# A minibinder at the strand edge of inosine-5-monophosphate dehydrogenase

The target was inosine-5-monophosphate dehydrogenase from Pseudomonadota, possibly a single domain of it: MQIHTCMSSDVQTVSTDTPLRAVAQSMATHDLGSIPVSENDRLIGMITDRDIAVRGIGRGLGPDANASEVMSKEVLYCRAQDEVDDVLQNMGENQVRRLPVVDDDKRLVGIVSIGDLVKARPAQGGQSFAKVTQPSELHSQVLA

The starting design was a 79-residue minibinder: GKIYYERTMEDENGRERRYEGFVERESERTVLVRLRTENENGRLEYFEARFRIPSPNNVDYRALAREAVRQFREYLRRR

Predicted structure:
């Protein structure tokens, strides 16, 4: 089963020039803590309520400042043709609750939640998900 | 399964630099991060890091991707 079969295609987004006031209002209206930032249907970044508090208000920005002044240009995402079981496992292991979905042209075409993916599976999801983040041991290699 | 990653950040000269790639579980205890970026000469540079994790359920892919970007930037700076 592929992600596009169970994703929400009605994605709440903001643009880079959306005022922080409007971003926060959208968060309140839709009960969201984070919203994808897009331009011309392309995923550019993410903005969170924490971003608005810390990088907005904390830096003296007002409600008319643009989303681009606060947003993170760091995104995790999946592709519409990815397998539901793989994505669900990755989200649970990473404590990612919502994941943007892109098409082959990297256009934002949907969003999935853990709940959406669990509902899409016949009773096999959810058991391995879960845990509060714990420290991990890091090793690295350089390939040139 | 891969989870895809993109991050844009400023280099030491104030220019934006885009890192993109993926994070993938290779085994029960190993996560692979592969990244690429375009260097100053317009050529693509590639980087790969493997991370050991204490359990399958204790993985922070964003943190691992961030660490891989940090190592990639250090590698590029030392050349």
């Amino acid at each position: 089963m592929q992600i596009h079969t169970c994703m929400s295609s009605d994605v709440q987004t903001v643009s880079t020039d959306t005022p922080l006031r409007a971003v926060a209002q959208s968060m309140a209206t839709h009960d969201l803590g984070s919203i994808p930032v897009s331009e011309n249907d392309r995923l550019i970044g993410m903005i969170t309520d924490r971003d608005i508090a810390v990088r907005g208000i904390g830096r003296g920005l007002g409600p008319d400042a643009n989303a681009s002044e606060v947003m993170s240009k760091e995104v995790l995402y999946c592709r519409a043709q990815d397998e539901v079981d793989d994505v669900l496992q990755n989200m649970g292991e990473n404590q990612v609750r919502r994941l943007p979905v892109v098409d082959d042209d990297k256009r934002l075409v949907g969003i999935v939640s853990i709940g959406d993916l669990v509902k899409a599976r016949p009773a096999q999801g959810g058991q391995s998900f879960a845990k509060v983040t714990q420290p991990s041991e890091l090793h690295s290699q350089v390939l040139a | 399964g891969k989870i895809y990653y993109e991050r844009t950040m400023e280099d030491e000269n104030g220019r934006e630099r885009r890192y993109e790639g993926f994070v993938e579980r290779e085994s029960e205890r190993t996560v692979l991060v592969r990244l690429r970026t375009e260097n100053e000469n317009g050529r693509l540079e590639y980087f790969e890091a493997r991370f050991r994790i204490p359990s399958p359920n204790n993985v922070d892919y964003r943190a691992l991707a961030r660490e891989a970007v940090r190592q990639f930037r250090e590698y590029l700076r030392r050349r």

All structures and binding effects described here were computed, not measured.

The binder's first strand paired with the target backbone at Lys73, Val75 and Tyr77. Around this seam, the target offered a hydrophobic patch at Leu76 and Leu99, charges at Lys73, Glu74 and Lys106, and a helix bearing Asn90, Glu93 and Asn94. Each variant was built on and compared with the baseline, the best design up to that point.

## The strand pairing and its surroundings

The first variant had arginine in place of Glu16, valine in place of Arg62 and methionine in place of Leu64. Glu16 had formed a salt bridge with target Lys73, while Arg62 had bridged to target Glu74 and lain against Leu76; Leu64 had no lasting contact. In this binder, the changes sharply reduced predicted binding. Val62 still touched both partners, but the two salt bridges vanished, as did hydrogen bonds from binder Tyr5 and Thr8. Losing the charge pairs probably unsettled the strand.

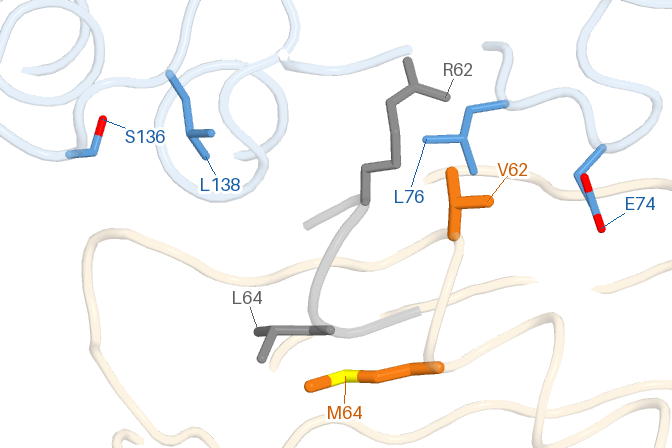
Valine in place of Arg62 and methionine in place of Leu64, with old side chains gray, new ones orange, and target residues, including Glu74 and Leu76, blue. In every panel, a dashed line is a polar contact in that particular model; the text goes by what most predictions agree on, which may be fewer bonds.

Next came leucine in place of Tyr4 and glutamate in place of Tyr5. Tyr4 had rested on target Tyr77 and Arg79, and Tyr5 had covered target Leu76 while hydrogen-bonding to Glu74. With these installed, the binder was predicted to be far inferior. It could not be placed reliably, perhaps because both rings were gone and a carboxylate would face Glu74.

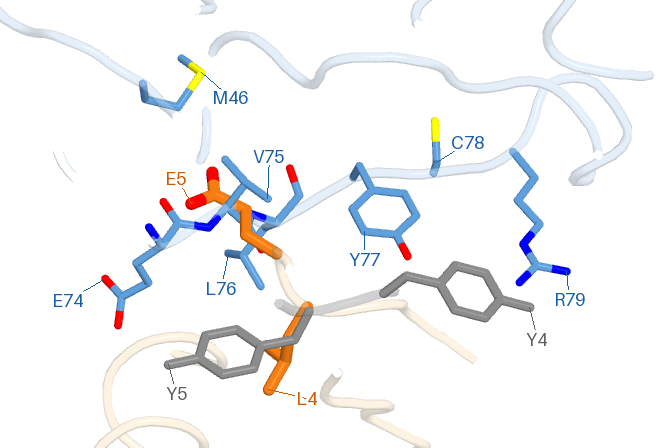
Leucine in place of Tyr4 and glutamate in place of Tyr5, overlaid on the baseline pose beside target Glu74, Leu76, Tyr77 and Arg79.

Asparagine in place of Glu48 and leucine in place of Ala49 altered fifth-strand positions that had no stable target contact. The computed verdict was strongly detrimental. Leu49 grazed target Ser140, binder Ile3 moved from target Leu99 to Asn90, and binder Val59 lost its backbone bond to target Glu93, suggesting an indirect effect through the fold.

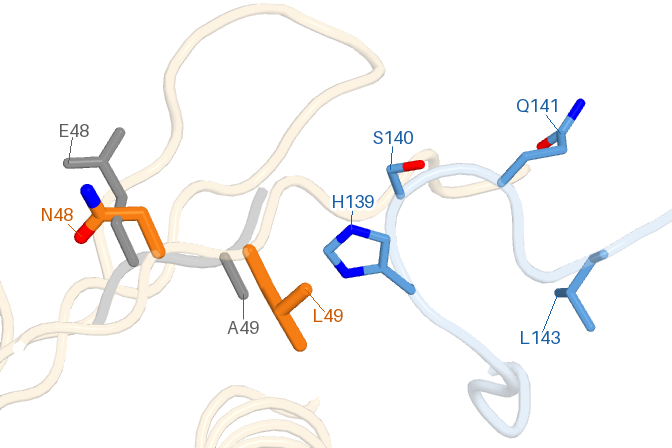
Asparagine in place of Glu48 and leucine in place of Ala49, near target Ser140 and Leu143.

Another variant combined valine in place of Arg18, leucine in place of Arg62 and glycine in place of Ala65. Arg18 had sat near the like charge of target Lys106, Arg62 had engaged target Glu74 and Leu76, and Ala65 had no partner. The complex was expected to be about as strong as before, and the baseline stayed. In a shifted pose, Leu62 lay across target Glu74, Val75 and Leu76. Broader packing and less repulsion may have offset the missing salt bridge.

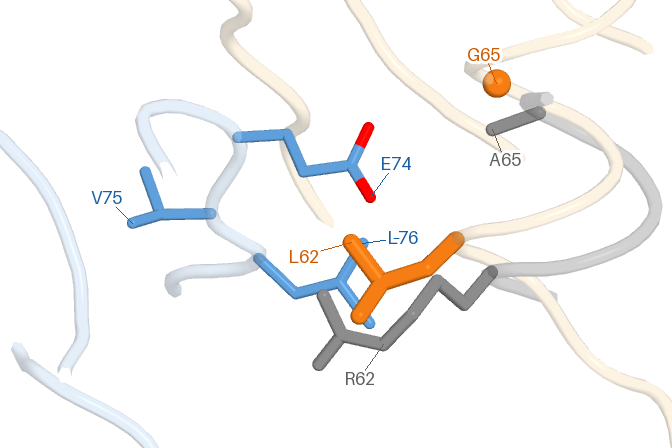
Leucine in place of Arg62 and glycine in place of Ala65, with target Glu74, Val75 and Leu76.

Glutamate in place of Tyr5 returned, now with tryptophan in place of Tyr46 and histidine in place of Arg52. Only Tyr5 had held target contacts, at Glu74 and Leu76. The modelled hold loosened greatly, and no dependable pose emerged. Both variants with this glutamate behaved alike, consistent with repulsion from Glu74, though neither isolated it.

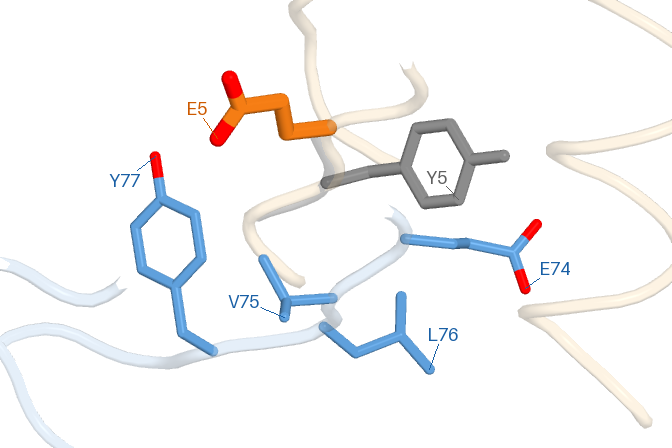
Glutamate in place of Tyr5, superimposed on the baseline pose near target Glu74 and Leu76.

## The target helix and neighboring positions

Glutamine in place of Tyr4 accompanied alanine in place of Val59. The tyrosine had lain on target Tyr77 and Arg79, and the valine's backbone had bonded to that of target Glu93. Together the changes cut predicted binding severely. Gln4 kept the same partners, whereas Ala59 disengaged. Either the missing ring or the released loop could have been responsible.

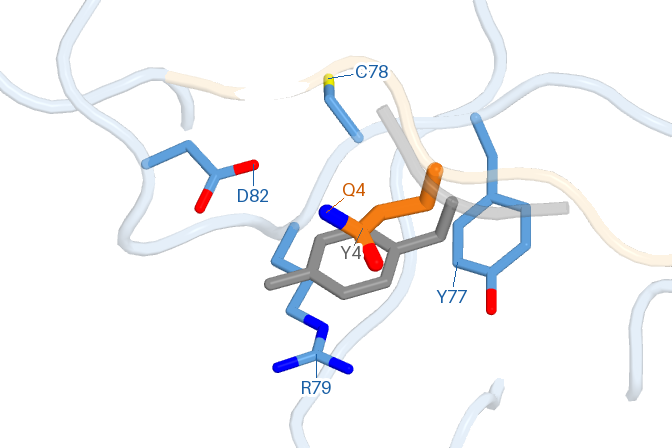
Glutamine in place of Tyr4, beside target Tyr77 and Arg79.

The next variant carried histidine in place of Glu48, lysine in place of Asn57 and glutamine in place of Val59. Glu48 had been free of the target, Asn57 had brushed its Glu93 and Lys131, and Val59 had bonded to Glu93. The result was modelled as an equivalent binder and was not kept. Lys57 only skimmed Glu93, and Gln59 preserved the backbone bond, which evidently did not require valine.

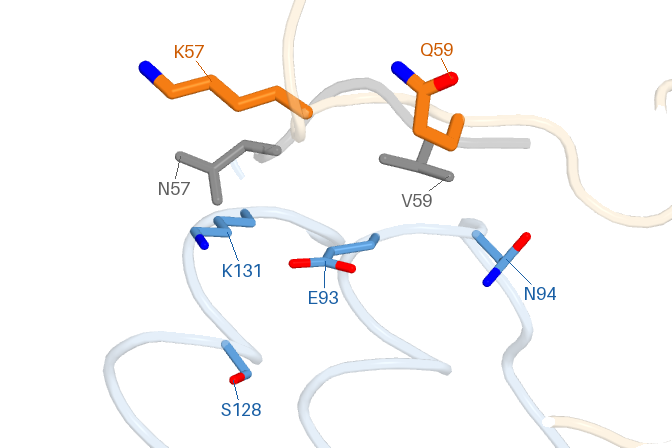
Glutamine in place of Val59 and lysine in place of Asn57, near target Glu93 and Lys131.

Glutamate in place of Arg25 came with lysine in place of Arg52 and alanine in place of Pro54. Only Arg25 had engaged the target, through a salt bridge to Glu93. The prediction was unfavorable. The binder shifted, with Glu25 just reaching target Gln89 and Lys52 grazing target Ser140 and Gln141. Reversing the charge opposite Glu93 was a likely cause.

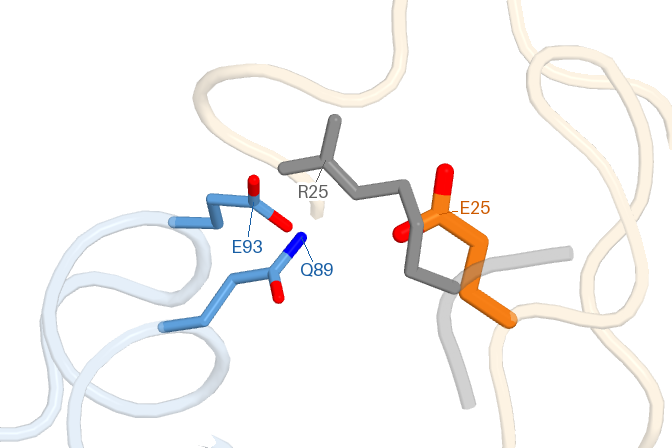
Glutamate in place of Arg25, with target Gln89 and Glu93.

Lysine in place of Arg25 was then combined with glutamate in place of Ala49 and isoleucine in place of Asp60. Arg25 had paired with target Glu93, Asp60 had brushed target Asn94, and Ala49 had no partner. These changes were expected to weaken the complex greatly. Yet Lys25 kept the salt bridge and Ile60 still brushed Asn94, so the contacts did not explain the loss.

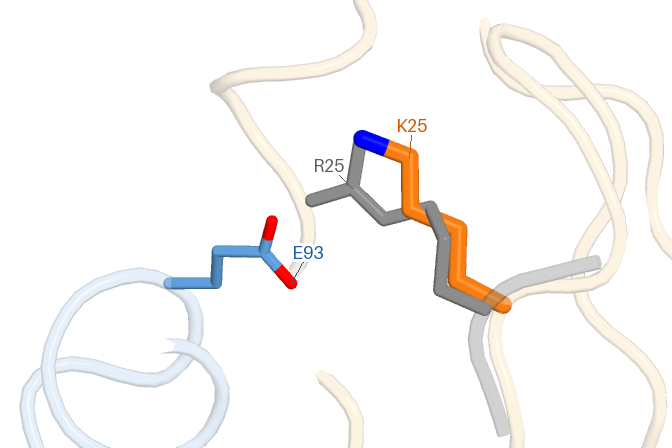
Lysine in place of Arg25, opposite target Glu93.

Valine in place of Phe51 and serine in place of Gln71 changed two residues without persistent target contacts. The predicted hold became much looser. Neither new residue engaged the target, but binder Arg66 stopped packing against target Glu74. The smaller side chains may have changed how the binder's helix sat on its sheet.

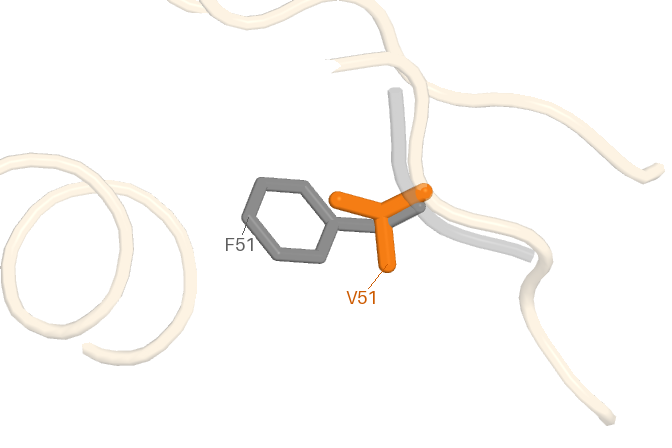
Valine in place of Phe51, with the old binder laid onto the new pose and no target residue close enough to draw.

## Around target Leu76 and out to the rim

Aspartate in place of Gly1, methionine in place of Arg62 and aspartate in place of Glu67 came together. The Gly1 backbone had bonded to target Asn90, Arg62 had engaged target Glu74 and Leu76, and Glu67 had no partner. In this binder, computed binding fell. Met62 spread over target Glu74, Val75 and Leu76 without a salt bridge, much as leucine had. Asp1 lay near target Asp86, plausibly adding repulsion.

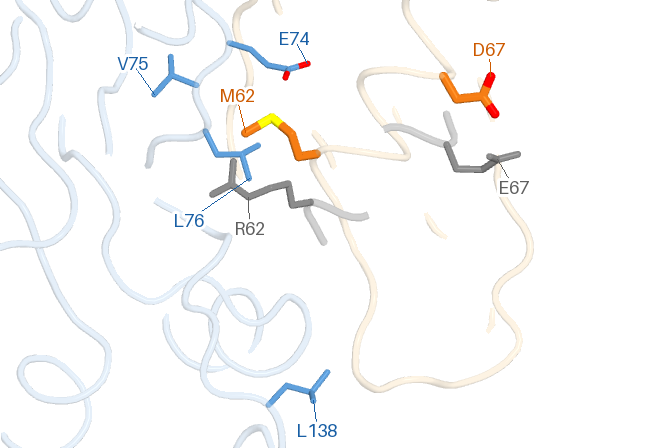
Methionine in place of Arg62 and aspartate in place of Glu67, with target Glu74, Val75 and Leu76.

Leucine in place of Tyr5 was paired with aspartate in place of Arg25. Tyr5 had contacted target Glu74 and Leu76, and Arg25 target Glu93. With both installed, the design was predicted to be a much poorer binder. Leu5 kept the packing but could not supply the hydrogen bond, and Asp25 made no salt bridge. The pose moved and binder Thr8 and Glu16 released target Lys73, suggesting that the lost polar contacts had helped align the strand.

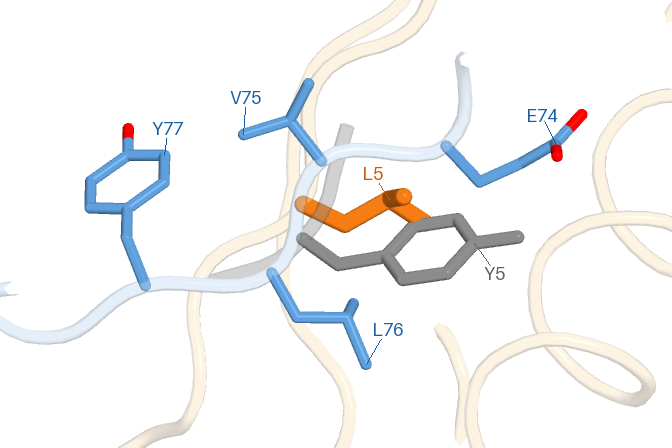
Leucine in place of Tyr5, against target Glu74 and Leu76.

Another variant had lysine in place of Ile3, threonine in place of Glu48 and lysine in place of Tyr61. Ile3 had nestled against target Leu76 and Leu99, Tyr61 had lain on and bonded to target Asn94, and Glu48 had been free. The computed verdict was heavily detrimental, with no trustworthy placement of the binder. A charge on the leucine patch would probably be costly, as might losing the tyrosine ring.

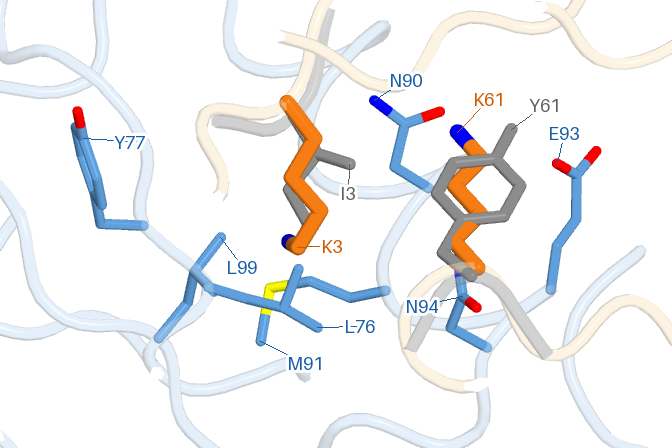
Lysines in place of Ile3 and Tyr61, overlaid on the baseline pose near target Leu76, Asn94 and Leu99.

Valine in place of Ile3, again at target Leu76 and Leu99, came with valine in place of Phe47, which had no regular target contact. The pair was expected to weaken the complex. In a shifted pose, Val3 touched target Leu76 and Asn90 but missed Leu99, and binder Gly1 lost its hydrogen bond. Valine may have been too short for the patch.

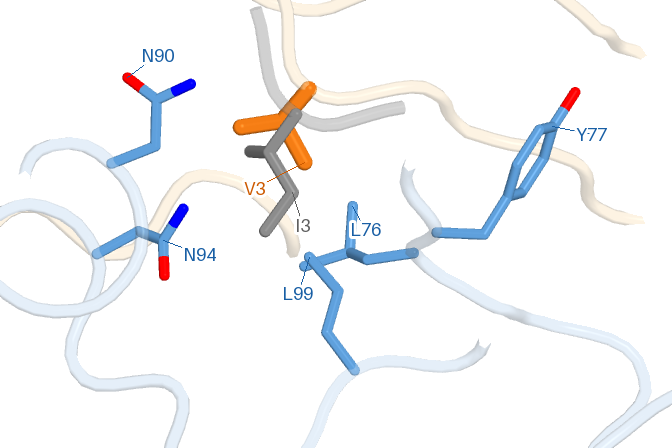
Valine in place of Ile3, with target Leu76, Asn90 and Leu99.

Glutamates in place of Phe47 and Ala49 altered two positions with no settled target partner. The modelled hold was essentially unchanged, and the baseline was retained. Neither glutamate engaged the target, which probably explained the tolerance.

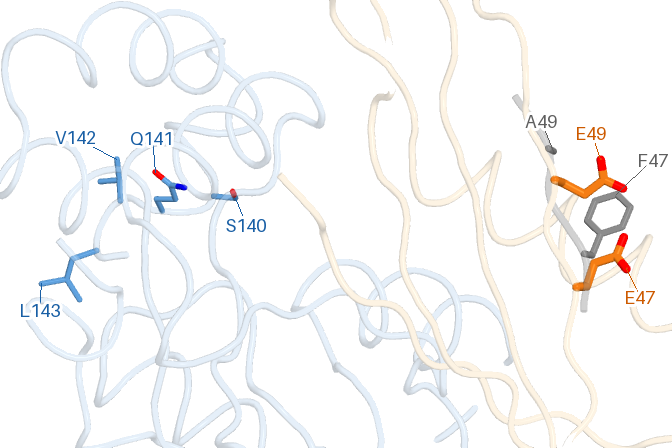
Glutamates in place of Phe47 and Ala49, near target Ser140 through Leu143.

Glutamate in place of Asp60 accompanied alanine in place of Arg62. Asp60 had grazed target Asn94, while Arg62 had spanned target Glu74 and Leu76. These changes reduced predicted binding. Glu60 made only glancing contacts, and Ala62 kept Leu76 but lost Glu74 altogether, apparently offering neither the charge nor the reach to hold it.

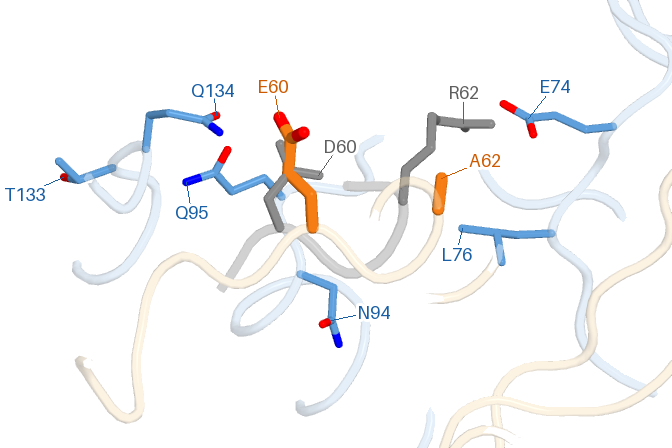
Alanine in place of Arg62 and glutamate in place of Asp60, with target Glu74, Leu76 and Asn94.

Histidine in place of Arg18 was tried with alanine in place of Glu48. Arg18 had been close to target Lys106, and Glu48 unengaged. With these installed, the binder was predicted to be inferior. The like-charge contact disappeared, Ala48 packed and formed a backbone bond with target Leu143, and binder Glu6 gained target Tyr77. These apparent gains left the decline unexplained.

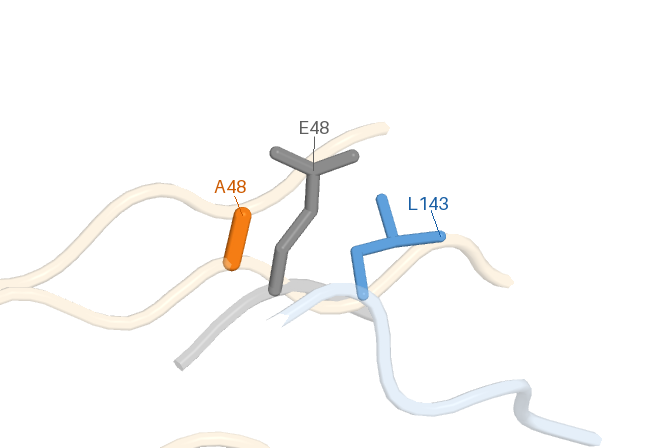
Alanine in place of Glu48, beside target Leu143.

Methionines went in place of both Ile3 and Val59. Ile3 had touched target Leu76 and Leu99, and Val59 had bonded to the backbone of target Glu93. The computed verdict was beneficial, and this variant became the baseline. Met3 lay against target Leu76 and Asn90, while Met59 traded the backbone bond for packing against Glu93. Longer, flexible side chains may have fitted these surfaces better, though neither change was tested alone.

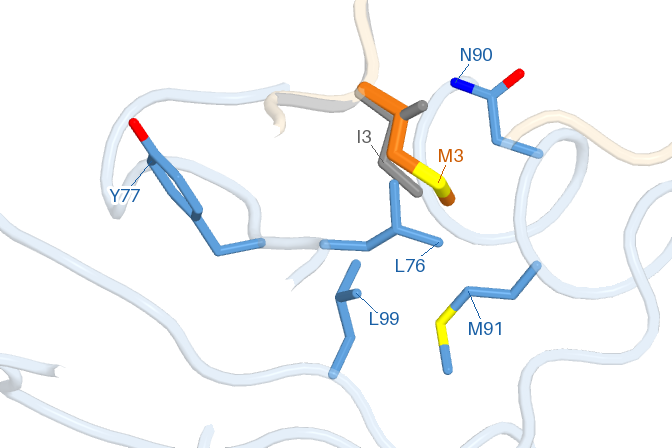
Methionine in place of Ile3, with target Leu76, Asn90 and Leu99.

Onto that baseline went leucine in place of Val23, serine in place of Pro54 and arginine in place of Asn58. There, Val23 had no target partner, Pro54 rested on target Ser136, and Asn58 brushed target Thr133. The changes were expected to strengthen the complex and were kept. Leu23 just reached target Leu76, Ser54 was disengaged, and Arg58 skimmed target Glu93 and Glu137. A positive charge near two carboxylates may have helped, but such light contacts could not single out a cause.

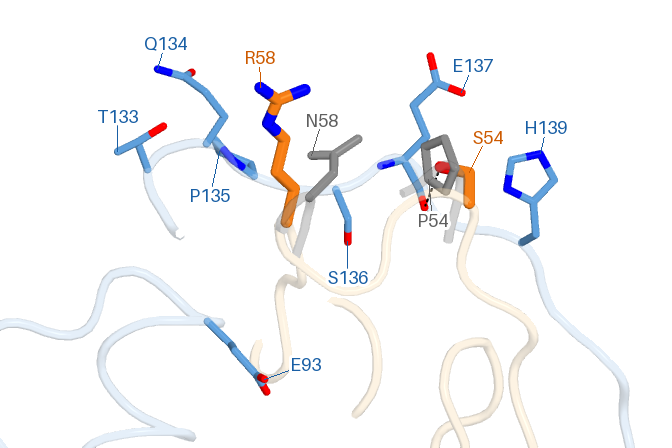
Arginine in place of Asn58 and serine in place of Pro54, near target Glu93, Ser136 and Glu137.

## The whole interface

That variant was the best overall, predicted to bind far better than the start and modelled with a confident interface. It carried Met3, Leu23, Ser54, Arg58 and Met59: GKMYYERTMEDENGRERRYEGFLERESERTVLVRLRTENENGRLEYFEARFRISSPNRMDYRALAREAVRQFREYLRRR

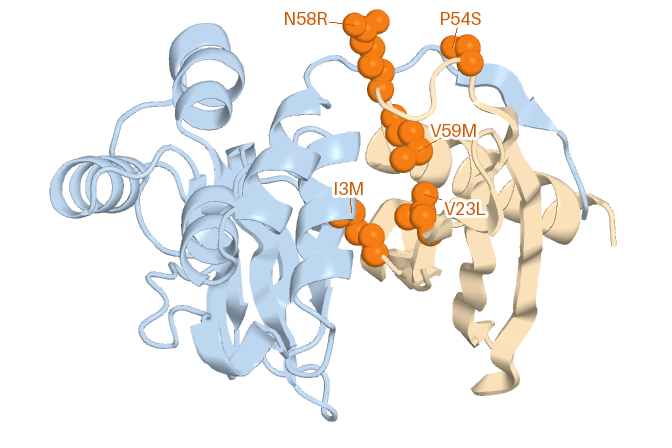
The whole final complex, with the target pale blue, the binder pale orange and side chains that differ from the start as orange spheres.

The predictions favored a binder strand whose residues 4, 6 and 8 paired with target Tyr77, Val75 and Lys73. Along it, they favored a long hydrophobic side chain at position 3 for the leucine patch, an aromatic ring at 4 over target Tyr77 and Arg79, and tyrosine at 5 to cover target Leu76 while bonding to Glu74. Against the target helix, the preferred design placed Met59 on Glu93 and Tyr61 on Asn94, with binder Arg58 nearby.

They also favored complementary charges around that core: binder Arg62 and Arg66 for target Glu74, Arg25 for target Glu93, Glu16 for target Lys73, and Glu6 and Glu20 for target Lys106. Leucine at binder position 62 was tolerated in one combination.

Because changes always came in groups, the cautions remained inferences. The predictions disfavored binders with acidic residues at 1, 5 or 25, lysine or valine at 3, or small side chains at 59 or 62. Some changes outside the contact surface, such as trimming Phe51 and Gln71 together, were also predicted to be very costly, so a position without a target partner was not necessarily free to vary.